# Nanobody variants against a DUF4125 domain-containing protein

The surface at issue on the target, a DUF4125 domain-containing protein from Desulfovibrionaceae, was a patch of helices and adjoining loops. It brought together a segment near the N-terminus, a few residues from the middle of the chain and much of the C-terminal stretch.

The target sequence was: MAKDKRTQLIEQIIKLELDMFLAVNNRGGTSLCQERPESFRIMRNMTHSVLPYEYLESYLADLEQAVIDKRNLMTEKYALMEGLIPKQNNSPAITEIVSMESEWRKEVAAQFPRSVHPDGHQSFCLYLGSELQTYSPKTLDIYLAYAQSVQEKHGNLVRERYEILMRMLGYESLTHCEESIAKPVK

The starting nanobody (VHH) sequence was: EVQLVESGGGLVKPGGSLRLSCAASGFTVSRNVMAWFRQAPGKEREFVSAITVNGRTYYADSVKGRFTISRDNAKNSLYLQMNSLRAEDTAVYYCARLQDPAFLFWGTGSAYWGQGTLVTVSS

Every structure and outcome here was predicted by computer, and none was tested by experiment. Residues are numbered sequentially along each chain, without an antibody numbering scheme. Each step made one replacement in the binder and was compared with the baseline, the best design up to that point.

Step 1. Val53→Phe put an aromatic ring in place of a small branched side chain in CDR2. The starting design had no reliable pose on the target, so no contacts could be assigned to Val53 or any other binder residue. Predicted binding after the replacement was, tentatively, reduced. The variant could not be placed reliably either, which left the loss unexplained.

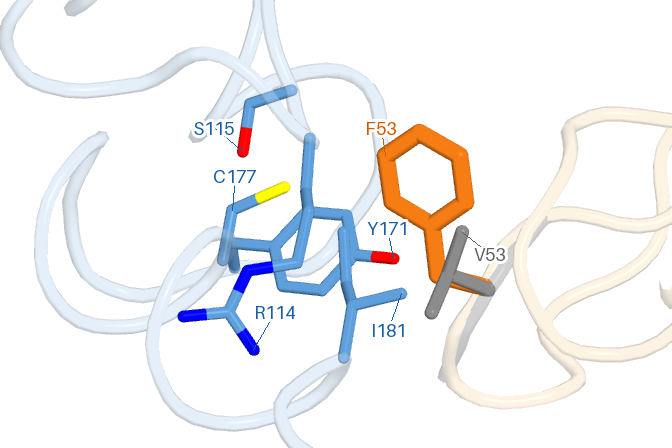
Val53→Phe is shown near target Arg114, Tyr171 and Ile181, with the old binder laid onto the new pose, the old side chain gray, the new one orange and target residues blue. These views use one predicted model apiece and draw its polar contacts as dashes; a bond that most other predictions lack is treated as absent in the text.

Step 2. Val33→Ile added one carbon to a CDR1 side chain whose partners were unknown, while keeping its β-branch. The variant's modelled grip on the target was looser than before. Its pose remained uncertain, so I could not tell whether the extra bulk was responsible.

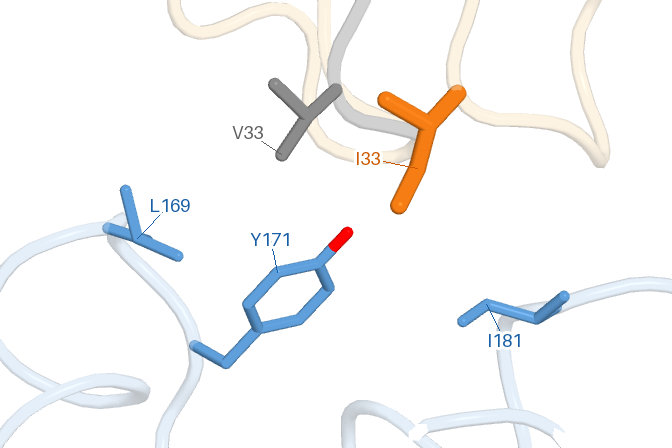
Val33→Ile is shown with target Leu169, Tyr171 and Ile181.

Step 3. Phe105→Met exchanged a CDR3 ring, also without assigned contacts, for a flexible hydrophobic chain. The baseline was predicted to remain the better binder. No dependable pose emerged to show what the ring had offered that methionine could not.

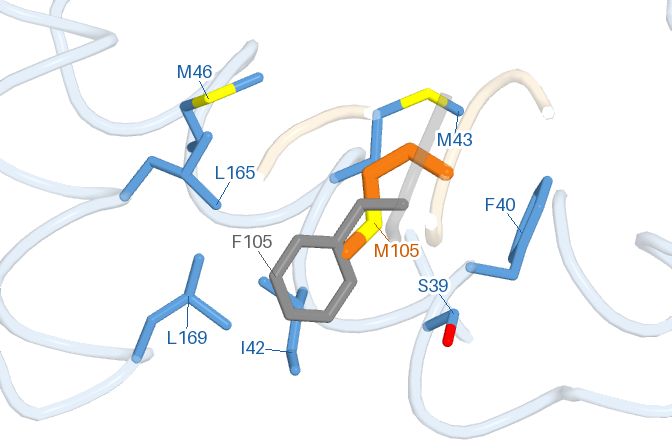
Phe105→Met is shown among target Ser39, Ile42, Met43, Met46 and Leu165.

Step 4. Val53→Arg returned to the CDR2 valine, this time with a long, positively charged side chain. Relative to the baseline, the variant was predicted to bind worse. There was again no trustworthy interface to inspect. Since phenylalanine and arginine share little except being larger than valine, size was a plausible cause.

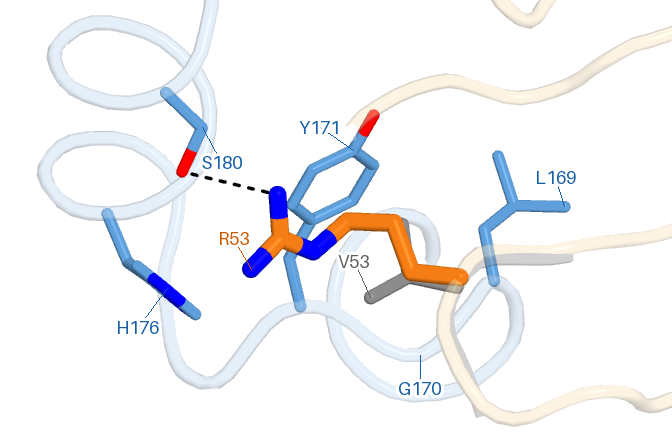
Val53→Arg is shown with target Leu169, Gly170 and Tyr171.

Step 5. Pro101→Phe replaced a CDR3 proline, whose partners were undefined, with a large aromatic residue. Computed binding to the target appeared reduced. The change both freed the backbone and added bulk, and with the pose still unsettled neither effect could be singled out.

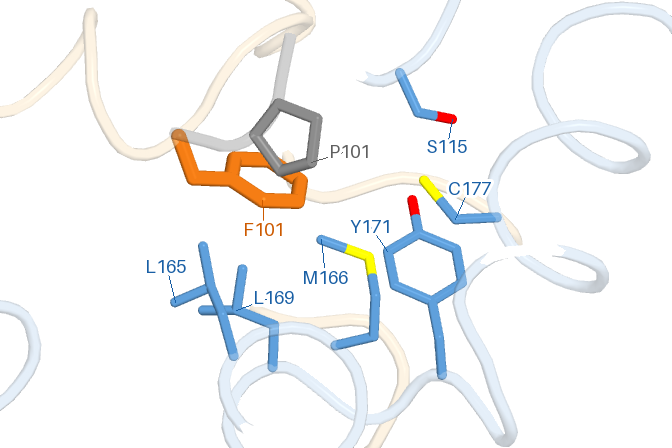
Pro101→Phe is shown with target Leu165, Met166, Leu169 and Tyr171.

Step 6. Arg56→Phe traded a positive charge in CDR2, with no known partner, for a nonpolar ring. The predicted hold on the target was weaker than the baseline's. The variant found no convincing position on the target, so contacts offered no explanation.

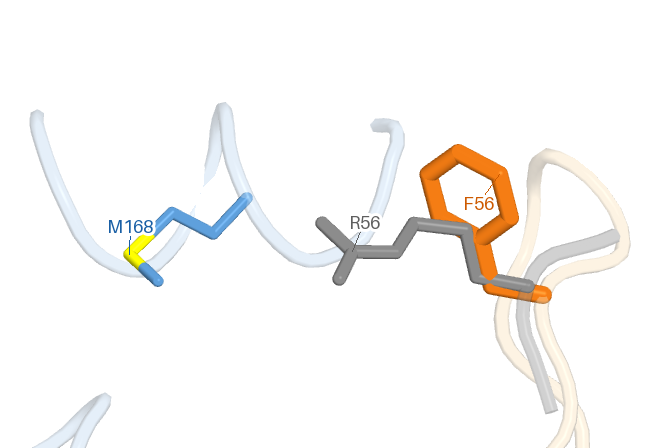
Arg56→Phe is shown beside target Met168.

Step 7. Val33→Ala trimmed the CDR1 valine, still without defined contacts, to a single methyl group. The baseline came out as the better binder in the prediction. The pose was again doubtful, although losses with both a larger and a smaller side chain suggested that valine's size suited the position.

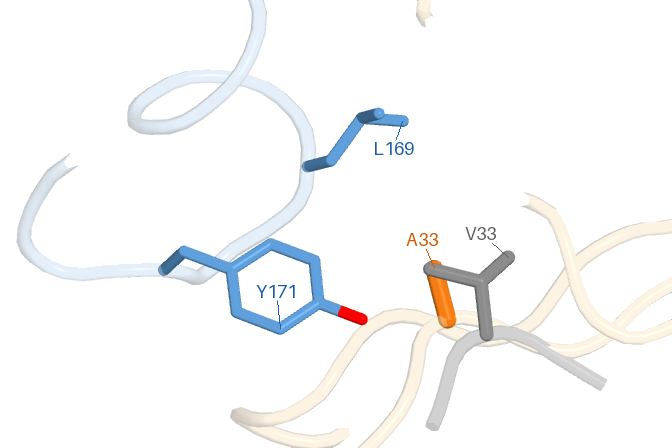
Val33→Ala is shown with target Leu169 and Tyr171.

Step 8. Asn32→Leu swapped a polar CDR1 amide, whose contacts were unknown, for a hydrocarbon side chain of similar size. Relative to the baseline, this variant was predicted to bind far better, and it became the new baseline. The binder now took a well-defined pose, with Leu32 lying against target Tyr171, Ser180 and Ile181. The tyrosine ring and the isoleucine offer a largely nonpolar surface. Leucine could probably cover it favorably, whereas asparagine would have had to shed water with little hydrogen bonding in return.

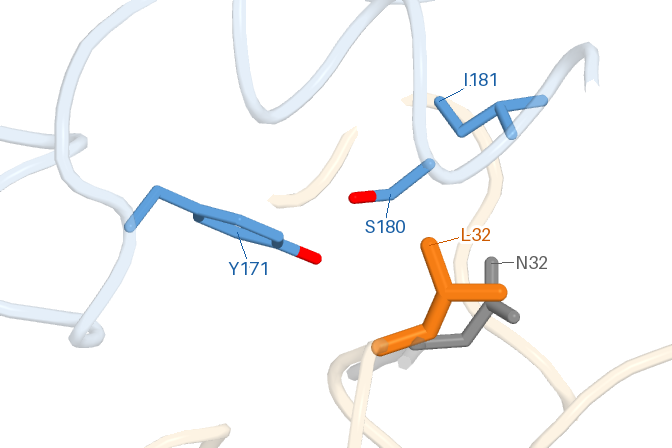
Asn32→Leu is shown with target Tyr171, Ser180 and Ile181.

Step 9. Gly107→Tyr, made on the Leu32 baseline, added a large side chain at a CDR3 position that had no persistent contact with the target. Predicted binding afterwards was, tentatively, reduced, and glycine stayed. The tyrosine found no lasting partner either, and binder Leu32 lost its contact with target Tyr171. Glycine may have allowed a loop conformation that tyrosine disfavored, but the contacts alone did not establish a cause.

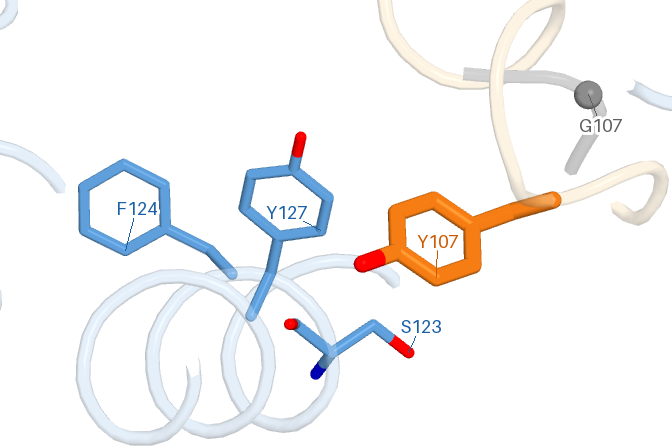
Gly107→Tyr is shown near target Ser123, Phe124 and Tyr127, with the old binder laid onto the new pose.

Step 10. Arg31→Ser shortened and neutralized a CDR1 residue that only grazed target Tyr171 and Ser180. The modelled grip was no tighter or looser than before, so the baseline was kept. Serine brushed the same residues, while binder Pro101 drew away from target Cys177. The arginine side chain seemed to contribute little in this pose.

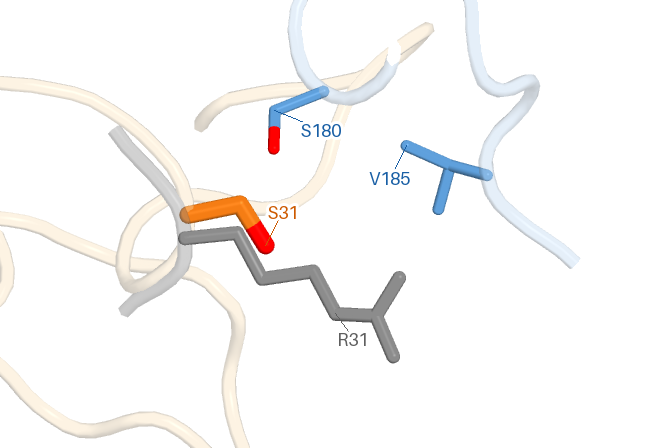
Arg31→Ser is shown with target Ser180 and Val185.

Step 11. Arg31→Asp reversed the charge of the same residue, at the fringe of target Tyr171 and Ser180. The variant roughly matched the baseline in predicted binding and was not carried forward. Aspartate made the same glancing contacts, and binder Leu32 lost its packing against target Tyr171 without evident cost. With positive, neutral and negative side chains faring alike, position 31 looked like a tolerant spot on the rim of the interface.

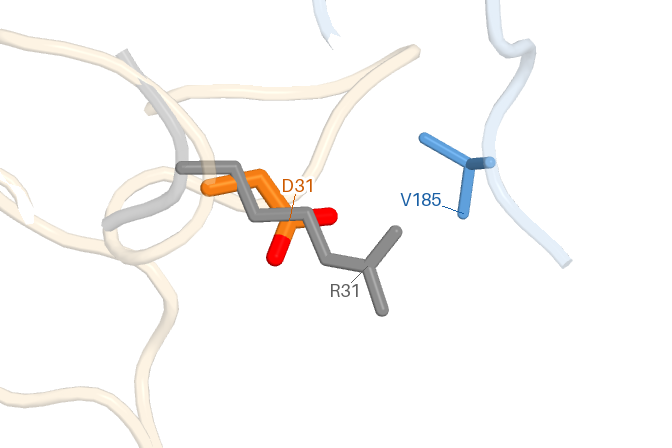
Arg31→Asp is shown beside target Val185.

Step 12. Val33→Leu lengthened the CDR1 valine and moved its branch point outward. In the baseline, Val33 rested against target Leu169 and Tyr171 and made a backbone hydrogen bond to Tyr171. The variant was predicted to bind far worse than the baseline, and it no longer had a reliable pose. Leucine may have been too long for the space, crowding the neighboring hydrogen bond. Together with the isoleucine and alanine results on the starting design, this suggested a close fit around valine.

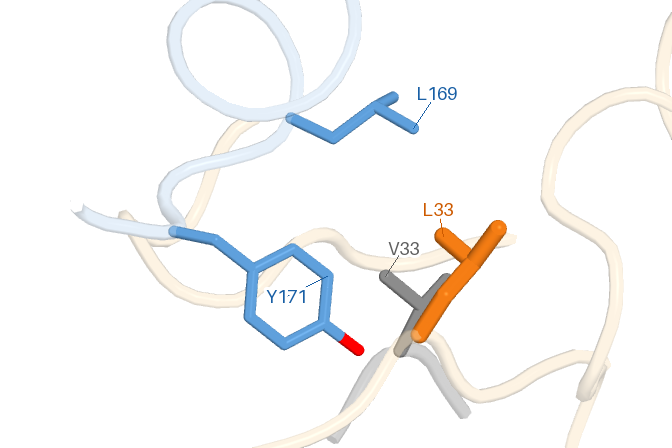
Val33→Leu is shown with target Leu169 and Tyr171.

Step 13. Tyr58→Leu put a smaller, aliphatic side chain in place of a CDR2 ring that lay against target Glu38 and Ile42. Computed binding appeared improved, and Leu58 joined Leu32 in the baseline. Leucine kept both partners. Elsewhere, binder Arg56 came to rest on target Ile42, and hydrogen bonds formed from binder Ser62 to target Glu35 and from binder Asp100 to target Tyr162. Binder Pro101 gave up its contact with target Cys177. I inferred that the smaller side chain still covered this part of the helix while letting the rest of the binder settle more closely.

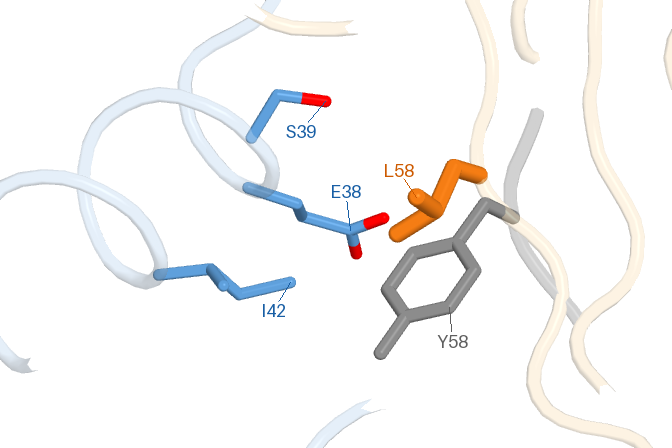
Tyr58→Leu is shown with target Glu38, Ser39 and Ile42.

Step 14. Pro101→Tyr introduced a phenol ring where the CDR3 proline sat against target Met166 and Leu169. The variant's predicted grip was looser than before, and proline was retained. Tyrosine kept those contacts, reached target Tyr171 and Cys177, and hydrogen-bonded to Tyr171. However, the adjacent binder Asp100 lost both its packing on target Ser115 and its hydrogen bond to target Tyr162. As phenylalanine had also fared worse here, the compact, rigid proline probably held the loop in a shape that was worth more than an aromatic ring's added contacts.

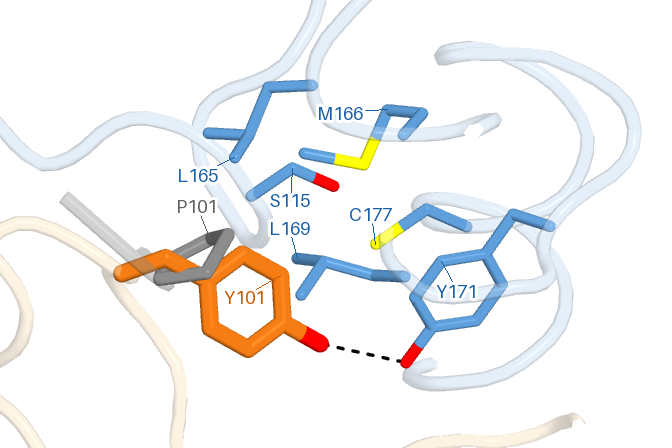
Pro101→Tyr is shown with target Ser115, Met166, Leu169, Tyr171 and Cys177.

Step 15. Gln99→Asp placed a shorter, negatively charged side chain at a CDR3 position that touched target Ile181. The variant outperformed the baseline in predicted binding, and Asp99 was carried forward. Aspartate still touched Ile181, and the new contacts appeared in CDR1, where binder Phe27 packed against target Pro184 and binder Thr28 made a main-chain hydrogen bond with that proline's backbone. The shorter side chain may have let the target's C-terminal tail approach CDR1. Its charge may also have suited basic target residues in the site, such as Arg114, although no salt bridge to Asp99 was seen.

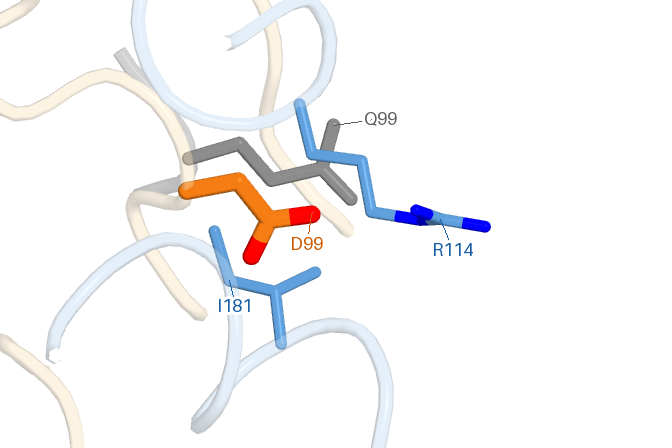
Gln99→Asp is shown with target Arg114 and Ile181.

Step 16. Leu32→Gly removed the CDR1 side chain that covered target Tyr171, Ser180 and Ile181. Relative to the baseline, the variant was expected to bind far worse, and leucine stayed. Glycine only skimmed Tyr171. Binder Phe27 and Thr28 lost their hold on target Pro184, and binder Trp106 left target Met43. A new main-chain hydrogen bond between binder Asn54 and target Leu169, and a contact between binder Arg97 and target Ile181, did not compensate. Like asparagine, glycine lacked the nonpolar bulk that apparently anchored this side of the interface.

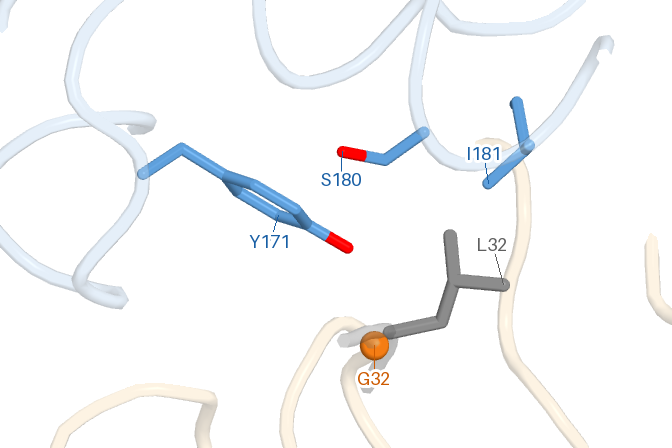
Leu32→Gly is shown with target Tyr171, Ser180 and Ile181.

The best design of the series carried Asn32→Leu, Tyr58→Leu and Gln99→Asp. It was predicted to bind far better than the start, with a confidently modelled interface.

Its sequence was: EVQLVESGGGLVKPGGSLRLSCAASGFTVSRLVMAWFRQAPGKEREFVSAITVNGRTLYADSVKGRFTISRDNAKNSLYLQMNSLRAEDTAVYYCARLDDPAFLFWGTGSAYWGQGTLVTVSS

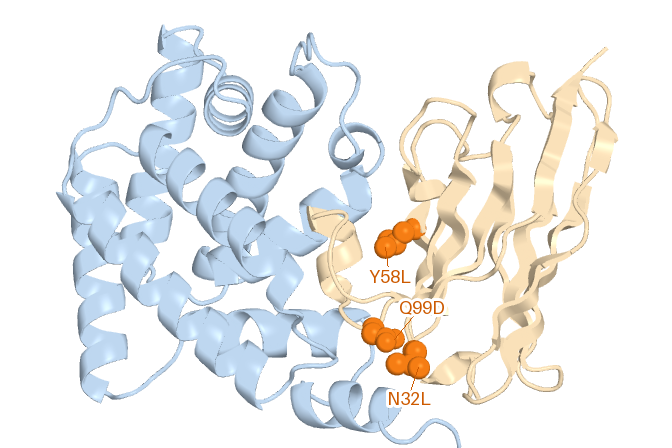
The whole final complex is shown with the target pale blue, the binder pale orange and the side chains that differ from the start as orange spheres.

Above all, the predictions favored closely fitted aliphatic side chains against target Leu169, Tyr171 and Ile181. Leucine at binder position 32 and valine at 33 supplied them, and the largest effects in the series came at these two positions. Binder Val53 added packing on target Gly170 and Tyr171 and a main-chain hydrogen bond to Leu169.

CDR3 extended this nonpolar contact in the final model. Binder Pro101 lay on target Leu165, Met166 and Leu169, and binder Phe105 sat among target Ser39, Ile42, Met43, Met46 and Leu165. Binder Trp106 met target Met43 and Tyr127. Polar contacts surrounded them, including hydrogen bonds from binder Asp100 to target His117 and Tyr162, hydrogen bonds from framework Asp61 and Ser62 to target Glu35, and a salt bridge from framework Lys64 to target Glu38. Trp106 and these polar residues were never varied, so their importance rested on the model alone.

For a binder to this surface, then, the predictions favored Leu32 and Val33 as the anchor, proline at 101, leucine over tyrosine at 58 and aspartate over glutamine at 99, with latitude at 31. They also preferred valine at 53, arginine at 56 and phenylalanine at 105, though those comparisons were made without a reliable pose. They argued against asparagine or glycine at 32, resizing Val33, and placing bulky side chains at 53, 101 or 107.